Scientist: The target is a ClbS/DfsB family four-helix bundle protein from Actinomycetes: MRSYESGTEFQAEITKRGSLFIGEFTDVPDDGWDRLIDGVDRTPRQMIAYQVGWMELLLGWEKDEQADKEVITPAPGFKWNQLGGLYESFYQRWNRKASTYC

The starting nanobody, numbered sequentially along its chain, is: QVQLVESGGGLVQAGDSLRVSCAGSGFTFRFYIMGWFRQAPGKEREFVASIMPDGTADYADSVRGRFTISRDNAESMMYLQMNSLKPEDTAVYYCAALLPMYLDFGRPENYSYWGQGTQVTVSS

A model of the two together, with the target as the first chain:
């Protein structure tokens, strides 16, 4: 079982994991971005938007915590029992940009 | 360095209650989904309960209604109150921490940090 140093190592792990995940989508054809992945309930566009959304939130929490700012989790306007709505906000915010990350 | 340390395990009789605790250090505890898992001899580690940063909880069907998970973010503590214990609850209980970017709270391989476990034994 692996332990991580907190702070900087954690931020680096989030960034690395997010970048590796996004990199797996570099060869999606233009007409494939909105088709469901076999065995998954999301399209490639939605999967990237989901991952980008969480990466941005997590990095923002740590940045604000270090700056002694109030951190509202998971996000302003959403509670932890409203993750479906949060995920829809990720899709609306990031879907059209998802393919440009690849 | 990140540490999760369980305590409060022991030997009890069927029908008794027991509370186990998990102390977290070395990370921003309130940003993590926390979970309890258990492992009986010869069995796979199984999900028991998880708790979101705001206290929203989820439970395995086998413990729902008998176990209550809670957390104290100010003290970096998580708790599992186990009521109406059965011999089938005998196991090593592990606390664990999960990044909220993961979709499946019941998969042990998704959890980033683990404690060493505390033994709970329920005799009939």
């Amino acid at each position: 079982m692996r332990s991580y140093e907190s702070g900087t190592e954690f931020q680096a792990e989030i960034t690395k994991r997010g970048s590796l995940f996004i990199g797996e989508f570099t060869d999606v054809p233009d007409d494939g971005w909105d088709r469901l992945i076999d065995g998954v309930d999301r399209t490639p566009r939605q999967m990237i938007a989901y991952q980008v959304g969480w990466m941005e939130l997590l990095l923002g929490w740590e940045k604000d915590e270090q700056a002694d700012k109030e951190v509202i989790t998971p996000a302003p306007g959403f509670k932890w029992n409203q993750l479906g709505g949060l995920y829809e906000s990720f899709y609306q915010r990031w879907n059209r940009k998802a393919s440009t990350y690849c | 360095q990140v540490q999760l340390v369980e305590s409060g395990g022991g030997l009890v009789q069927a029908g008794d209650s027991l509370r186990v605790s998990c102390a977290g250090s070395g990370f921003t505890f309130r940003f993590y989904i926390m979970g309890w898992f258990r492992q009986a001899p010869g069995k796979e580690r199984e999900f028991v309960a998880s708790i979101m940063p705001d206290g929203t909880a989820d439970y395995a069907d086998s413990v729902r209604g008998r176990f209550t998970i809670s957390r104290d973010n100010a003290e970096s503590m998580m708790y599992l109150q186990m009521n109406s214990l059965k011999p089938e609850d005998t196991a090593v209980y592990y606390c664990a921490a999960l990044l909220p970017m993961y979709l499946d709270f019941g998969r042990p391989e998704n959890y980033s940090y683990w404690g060493q476990g505390t033994q709970v034994t329920v005799s009939s």

Every structure and binding outcome we discuss is a computational prediction, not a measurement.

What happens with G26Y, F31L and Y32F in the binder's CDR1?

Colleague: The variant is a poorer predicted binder. Position 26 loses its backbone hydrogen bond to target Ser6. Where Phe31 lies against target Trp61, Glu65, Val71 and Thr73, the smaller leucine keeps only Trp61, while Phe32 still meets target Phe10. Either loss could contribute.

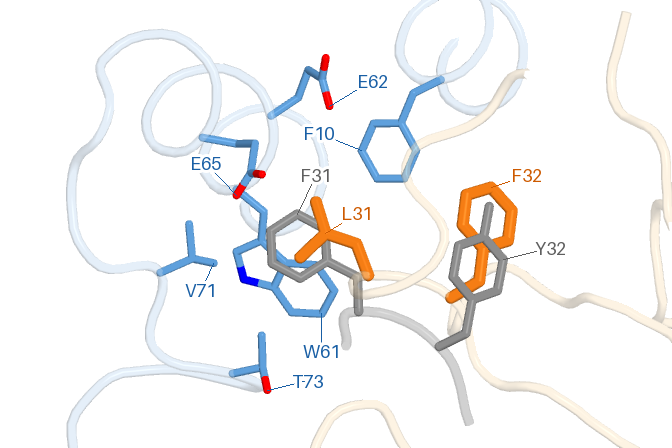
F31L and Y32F near target Phe10 and Trp61, with old side chains gray, new ones orange and target residues blue. Dashes in these pictures mark polar contacts in a single prediction; the text goes by what most predictions agree on, which may be fewer bonds.

Scientist: Back on the starting design, what about Y32M with the CDR3 swaps M101F and P108A?

Colleague: They are disfavored by the calculation. In the parent, Tyr32 touches target Phe10 and Met101 rests against target Trp54 and Leu58. The variant cannot be placed reliably, so its contacts offer no explanation.

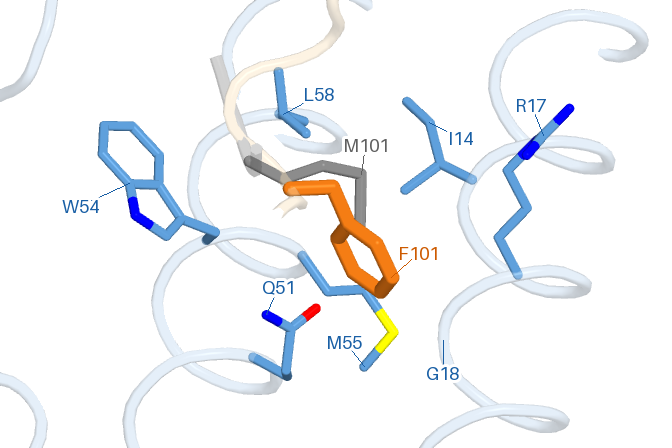
M101F beside target Trp54 and Leu58.

Scientist: And F31L with L99Q and S112H in CDR3?

Colleague: That set is expected to hurt. Leu31 retains target Trp61 and Val71 but loses Glu65 and Thr73. Gln99 puts a polar group where leucine meets target Phe10, and His112 only grazes target Arg17. A poorer hydrophobic fit is plausible.

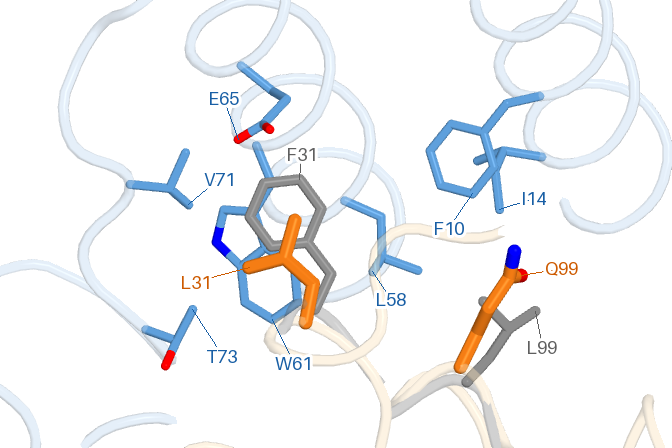
F31L and L99Q with target Phe10, Trp61 and Val71.

Scientist: What does F31G do alone?

Colleague: The variant is predicted to bind more weakly. Without the ring, position 31 only brushes target Trp61, Thr73 and Trp80. Binder Thr28 gains hydrogen bonds to target Glu62, but Arg30 loses its salt bridge to target Glu65, and Met52 and Asp54 leave target Trp80. The ring seems to support this arrangement of the loops.

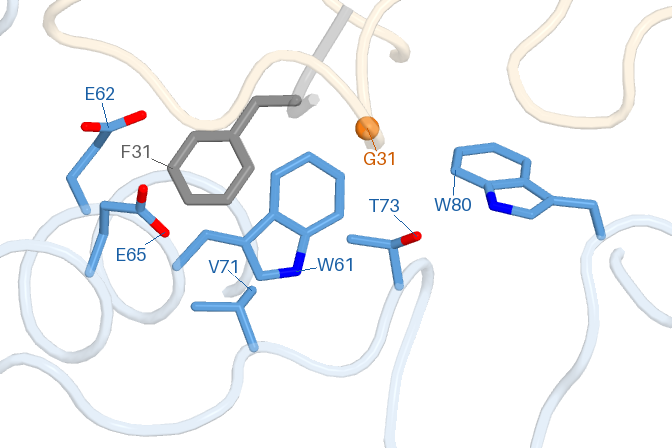
F31G near target Trp61, Thr73 and Trp80.

Scientist: How about R30K, next door in CDR1?

Colleague: It is favored by the calculation and becomes the parent. Lysine keeps the positive charge and the salt bridge with target Glu65. Binder Phe31 trades target Thr73 for Phe10, and Leu99 gains target Glu13 and Ile14. Perhaps the slimmer side chain lets the loops settle against that helix.

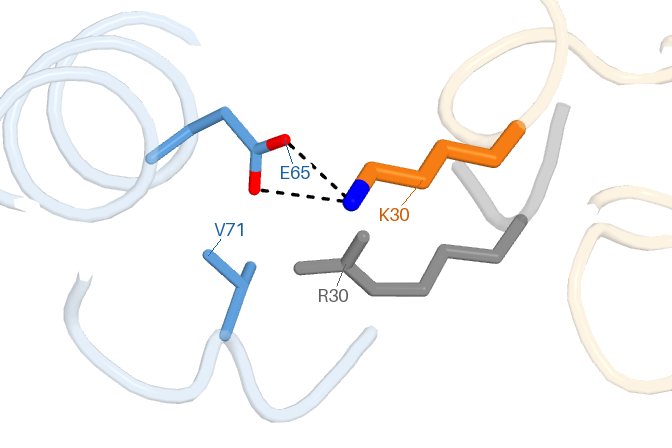
R30K beside target Glu65 and Val71.

Scientist: With Lys30 carried forward, what does S112A do?

Colleague: It is expected to hurt. The parent's Ser112, late in CDR3, hydrogen-bonds to target Glu13. Alanine has no hydroxyl and hardly reaches that residue, and binder Leu99 loses target Arg17. New contacts elsewhere in CDR3 apparently do not compensate.

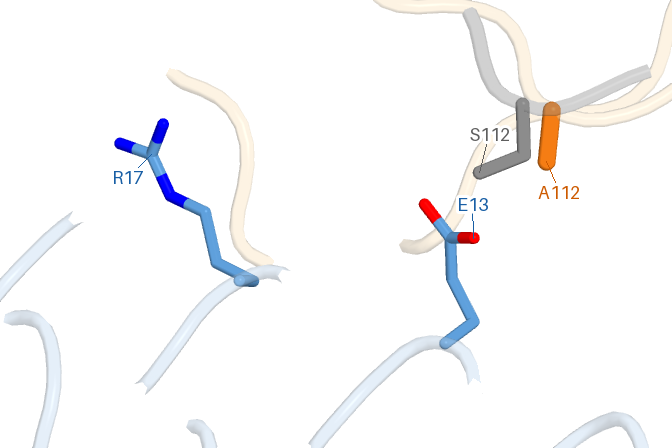
S112A near target Glu13 and Arg17.

Scientist: What about P53L in CDR2, with L99A and Y113N in CDR3?

Colleague: This is a much poorer predicted binder. Leu53 keeps target Trp80 and adds Trp61, but Ala99 gives up leucine's packing against target Phe10, Glu13, Ile14 and Arg17. Asn113 also lacks tyrosine's hydrogen bond to target Glu9. Reduced coverage of that helix is a likely cause, though no swap is isolated.

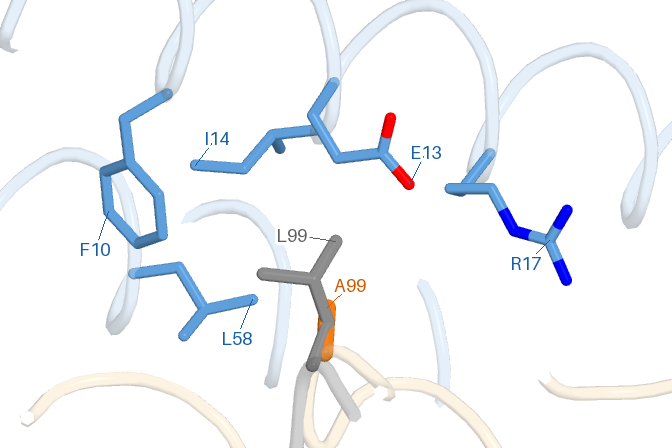
L99A facing target Phe10, Glu13, Ile14 and Arg17.

Scientist: And F27Q, T56V and N110Y, one in each CDR?

Colleague: The calculation disfavors them. Val56 gains packing against target Trp80, position 27 stays at the fringe near target Ser6, and position 110 loses a faint contact with target Arg17. The cost may be indirect, since binder Met101 loses its backbone hydrogen bond to target Tyr50.

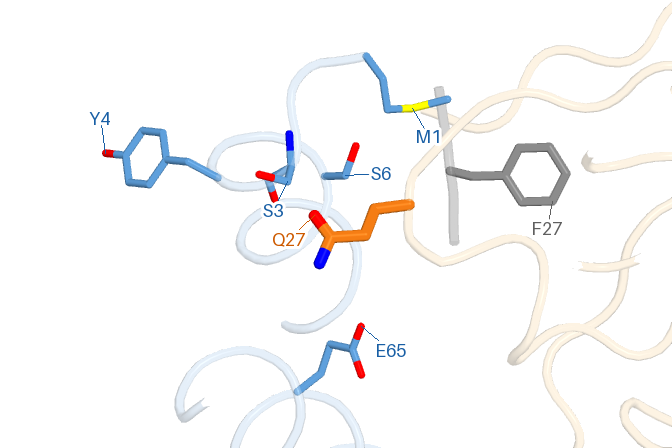
F27Q near target Ser3 and Ser6, with the old binder laid onto the new pose.

Scientist: What comes of F27M, T28R and S112N?

Colleague: The variant is predicted to bind more weakly. Met27 still just skims target Ser6. Arg28 exchanges threonine's hydrogen bond to target Arg2 for a salt bridge with target Glu62, while Asn112 leaves target Glu13 for Arg17. Binder Tyr113 also loses its bond to target Glu9, so the lost hydrogen bonds may outweigh the new charge pair.

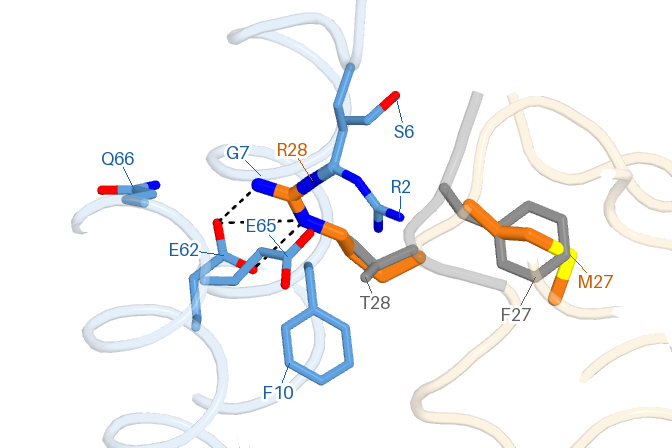
T28R and F27M with target Arg2, Ser6 and Glu62.

Scientist: Suppose F27M comes with D54S and S112E.

Colleague: That combination is strongly disfavored by the calculation. Met27 has no lasting contact, and Ser54 in CDR2 keeps target Trp80. Glu112 replaces the hydrogen bond to target Glu13 with a salt bridge to Arg17. The binder shifts, with Tyr32 losing target Phe10 and Leu99 losing target Glu13 and Ile14, which may cost more than the bridge supplies.

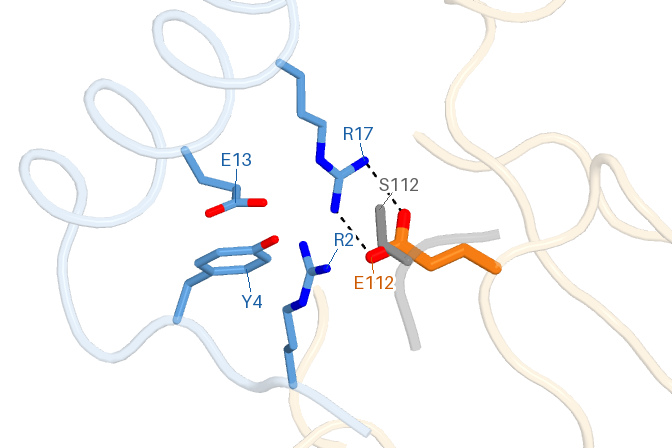
S112E beside target Glu13 and Arg17.

Scientist: What about Y113L by itself?

Colleague: It gives a poorer predicted binder. Tyr113 lies against target Glu9 and hydrogen-bonds to it, whereas leucine, shorter and without a hydroxyl, finds no stable partner. Binder Met101 and Leu103 also lose backbone bonds to target Tyr50, suggesting that tyrosine steadies CDR3 in this pose.

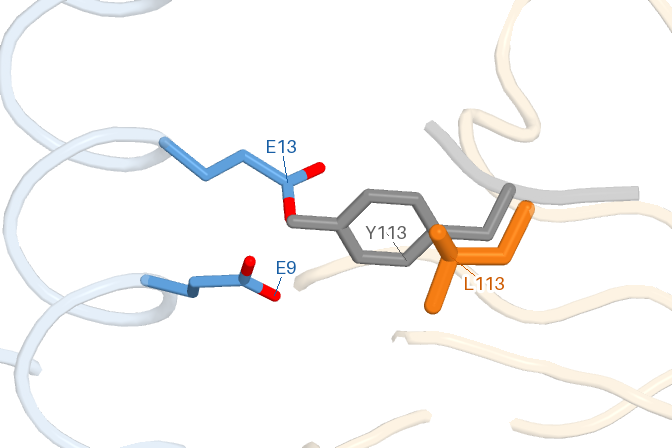
Y113L near target Glu9 and Glu13.

Scientist: And F27R, P53W and M101L?

Colleague: They are expected to hurt badly. In the parent, Phe27 is peripheral, Pro53 meets target Trp80, and flexible Met101 fits among target Ile14, Arg17, Gln51, Trp54 and Leu58. Bulky tryptophan or branched leucine might fit poorly, but no dependable pose emerges to show the cause.

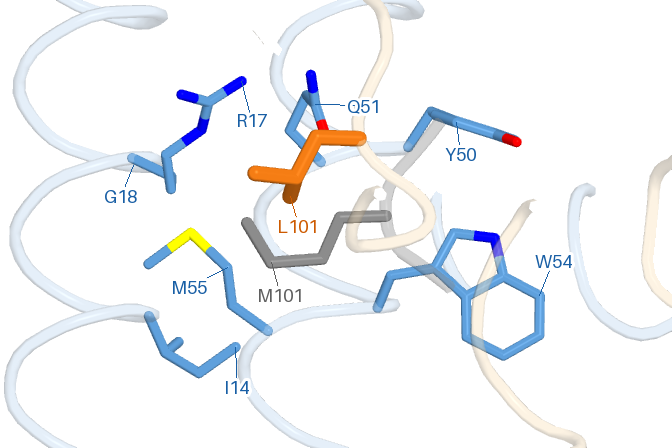
M101L among target Ile14, Arg17, Gln51 and Trp54.

Scientist: How does F31G fare on the Lys30 parent?

Colleague: It is disfavored here too. The ring's packing against target Phe10, Trp61, Glu65 and Val71 gives way to glancing contacts, and the binder moves. Lys30 trades its salt bridge with target Glu65 for a hydrogen bond to the backbone of target Val71. Binder Thr28 gains target Trp61, apparently without making up for the ring.

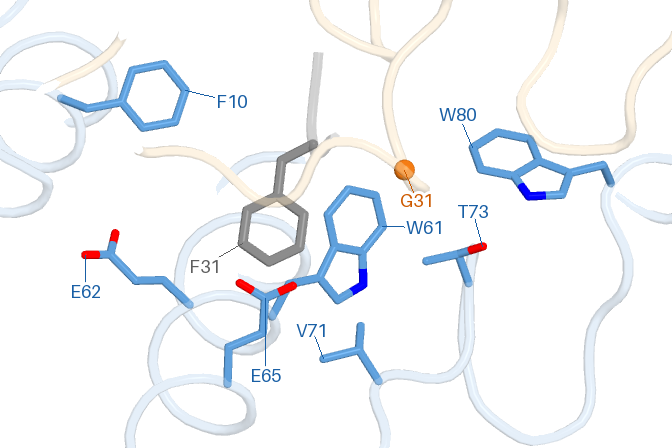
F31G with target Phe10, Trp61, Glu65 and Val71.

Scientist: What does P53E do in CDR2?

Colleague: The variant is predicted to bind more weakly. Proline's ring rests on target Trp80, while glutamate instead hydrogen-bonds to target Thr73. Binder Leu103 also loses target Arg42 and its backbone bond to Tyr50. Nonpolar contact with the tryptophan seems to suit this position better.

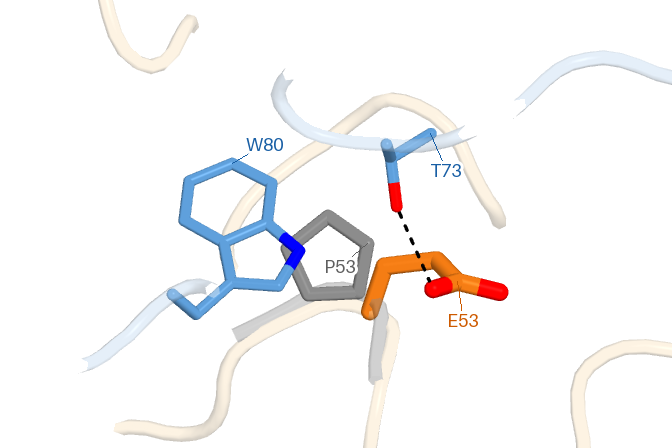
P53E near target Thr73 and Trp80.

Scientist: And its neighbor, D54F?

Colleague: That is a far poorer predicted binder. Phenylalanine keeps aspartate's contact with target Trp80 and adds Thr73. However, binder Pro100 loses target Trp80 and its backbone hydrogen bond to target Trp54. The large ring may gain local packing at the expense of CDR3.

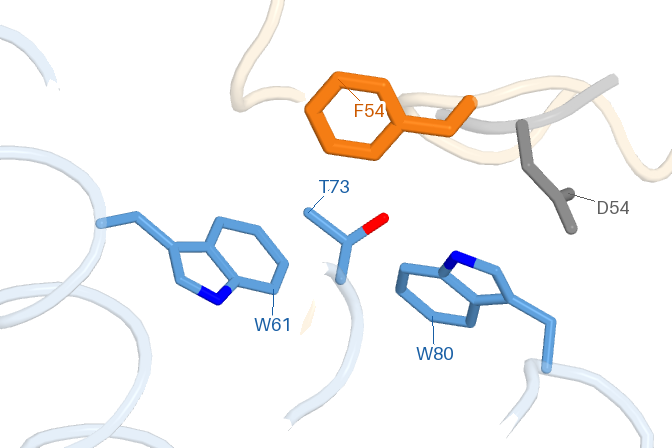
D54F beside target Trp61, Thr73 and Trp80.

Scientist: What about T28S, L98I and S112D?

Colleague: The calculation strongly disfavors them. Ser28 loses threonine's hold on target Arg2, and position 98 in CDR3 remains without a stable contact. Asp112 leaves target Glu13 for a salt bridge with Arg17, while binder Leu99 loses Glu13 too. As with Glu112, repulsion from that target glutamate could contribute, but neither acidic swap appears alone.

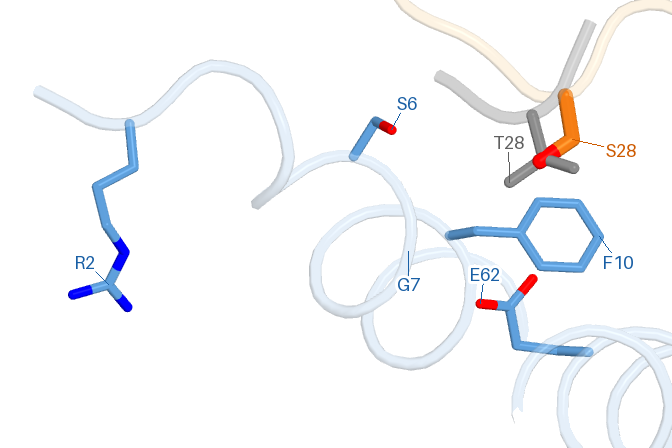
T28S near target Arg2 and Glu62.

Scientist: What happens with F31G, S112A and Y113L?

Colleague: The variant is predicted to bind more tightly and becomes the parent, although each swap alone is disfavored. The binder changes pose. Gly31 gives up the ring's packing, and the side-chain hydrogen bonds to target Glu13 and Glu9 go. Instead, Ala112 touches target Arg17 and makes a backbone hydrogen bond to target Tyr4, while Leu113 lies against target Ser3 and Tyr4.

Framework Val2 now pairs backbone to backbone with target Tyr4 and touches target Phe10, though Lys30 loses its salt bridge. My inference is that removing the old anchors together permits an arrangement that engages the target's N-terminal segment, whereas removing just one mainly weakens the old fit.

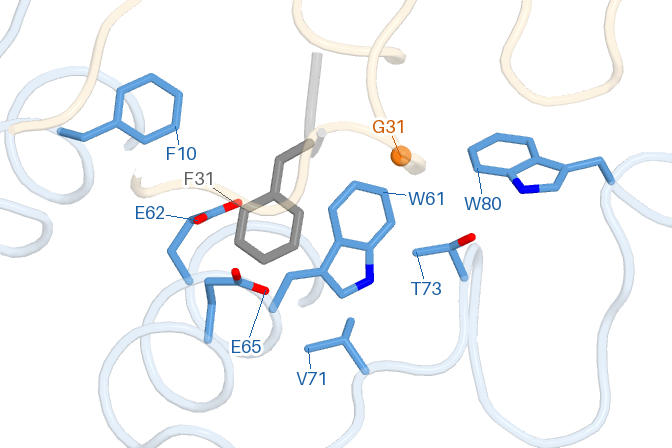
F31G among target Trp61, Thr73 and Trp80.

Scientist: On that parent, what do T28H, Y32W and Y102F do?

Colleague: They are expected to hurt greatly. His28 loses threonine's packing against target Trp61 and its side-chain hydrogen bond to Glu62. Trp32 still bonds to target Glu62 but trades Trp61 for Ile14, and position 102 in CDR3 remains marginal. Binder Lys30 also loses its bond to target Val71, so the larger residues may disturb a close CDR1 fit.

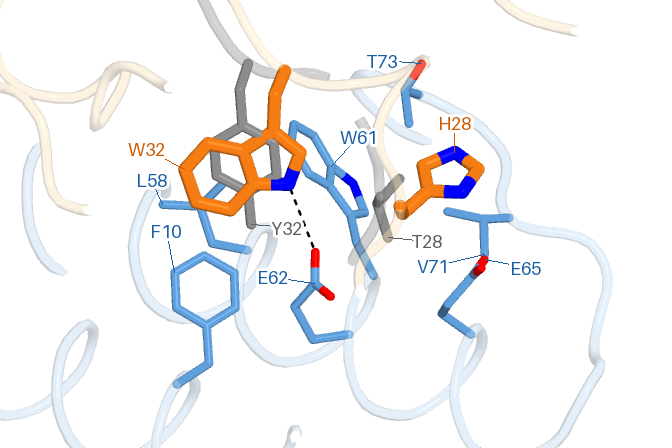
T28H and Y32W with target Phe10, Trp61, Glu62 and Glu65.

Scientist: Which design is best overall?

Colleague: The one carrying R30K, F31G, S112A and Y113L. It is a far better predicted binder than the start, with a confidently modelled interface: QVQLVESGGGLVQAGDSLRVSCAGSGFTFKGYIMGWFRQAPGKEREFVASIMPDGTADYADSVRGRFTISRDNAESMMYLQMNSLKPEDTAVYYCAALLPMYLDFGRPENYALWGQGTQVTVSS

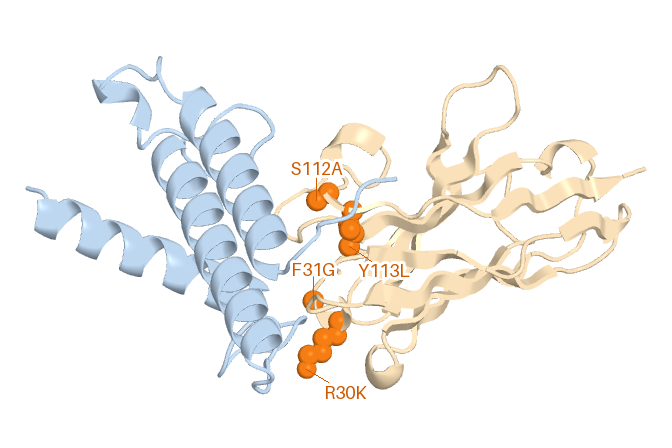
The final complex, with the target pale blue, the binder pale orange and side chains that differ from the start as orange spheres.

Scientist: So what does this target want from a binder?

Colleague: The predictions favor nonpolar CDR3 side chains on its helices, with binder Leu99, Pro100 and Met101 covering target Ile14, Tyr50, Trp54, Leu58 and Trp61. In CDR1, they favor residues that both pack and donate hydrogen bonds: Thr28 and Tyr32 meet target Trp61 and Glu62, while Lys30 reaches the backbone of target Val71. Compact Pro53 suits target Trp80.

Gly31, small Ala112 and nonpolar Leu113 are favored as a set. In their pose, framework Gln1, Val2 and Trp114 form backbone hydrogen bonds with target Glu5, Tyr4 and Arg2.

The calculations argue against glutamate at binder position 53 and phenylalanine at 54. Less certainly, because those swaps come in groups, they disfavor acids at 112, a small or polar residue at 99, replacing Met101, and extra bulk at 28 and 32. A new salt bridge or added packing is not expected to help when it displaces the contacts around it without a better overall fit.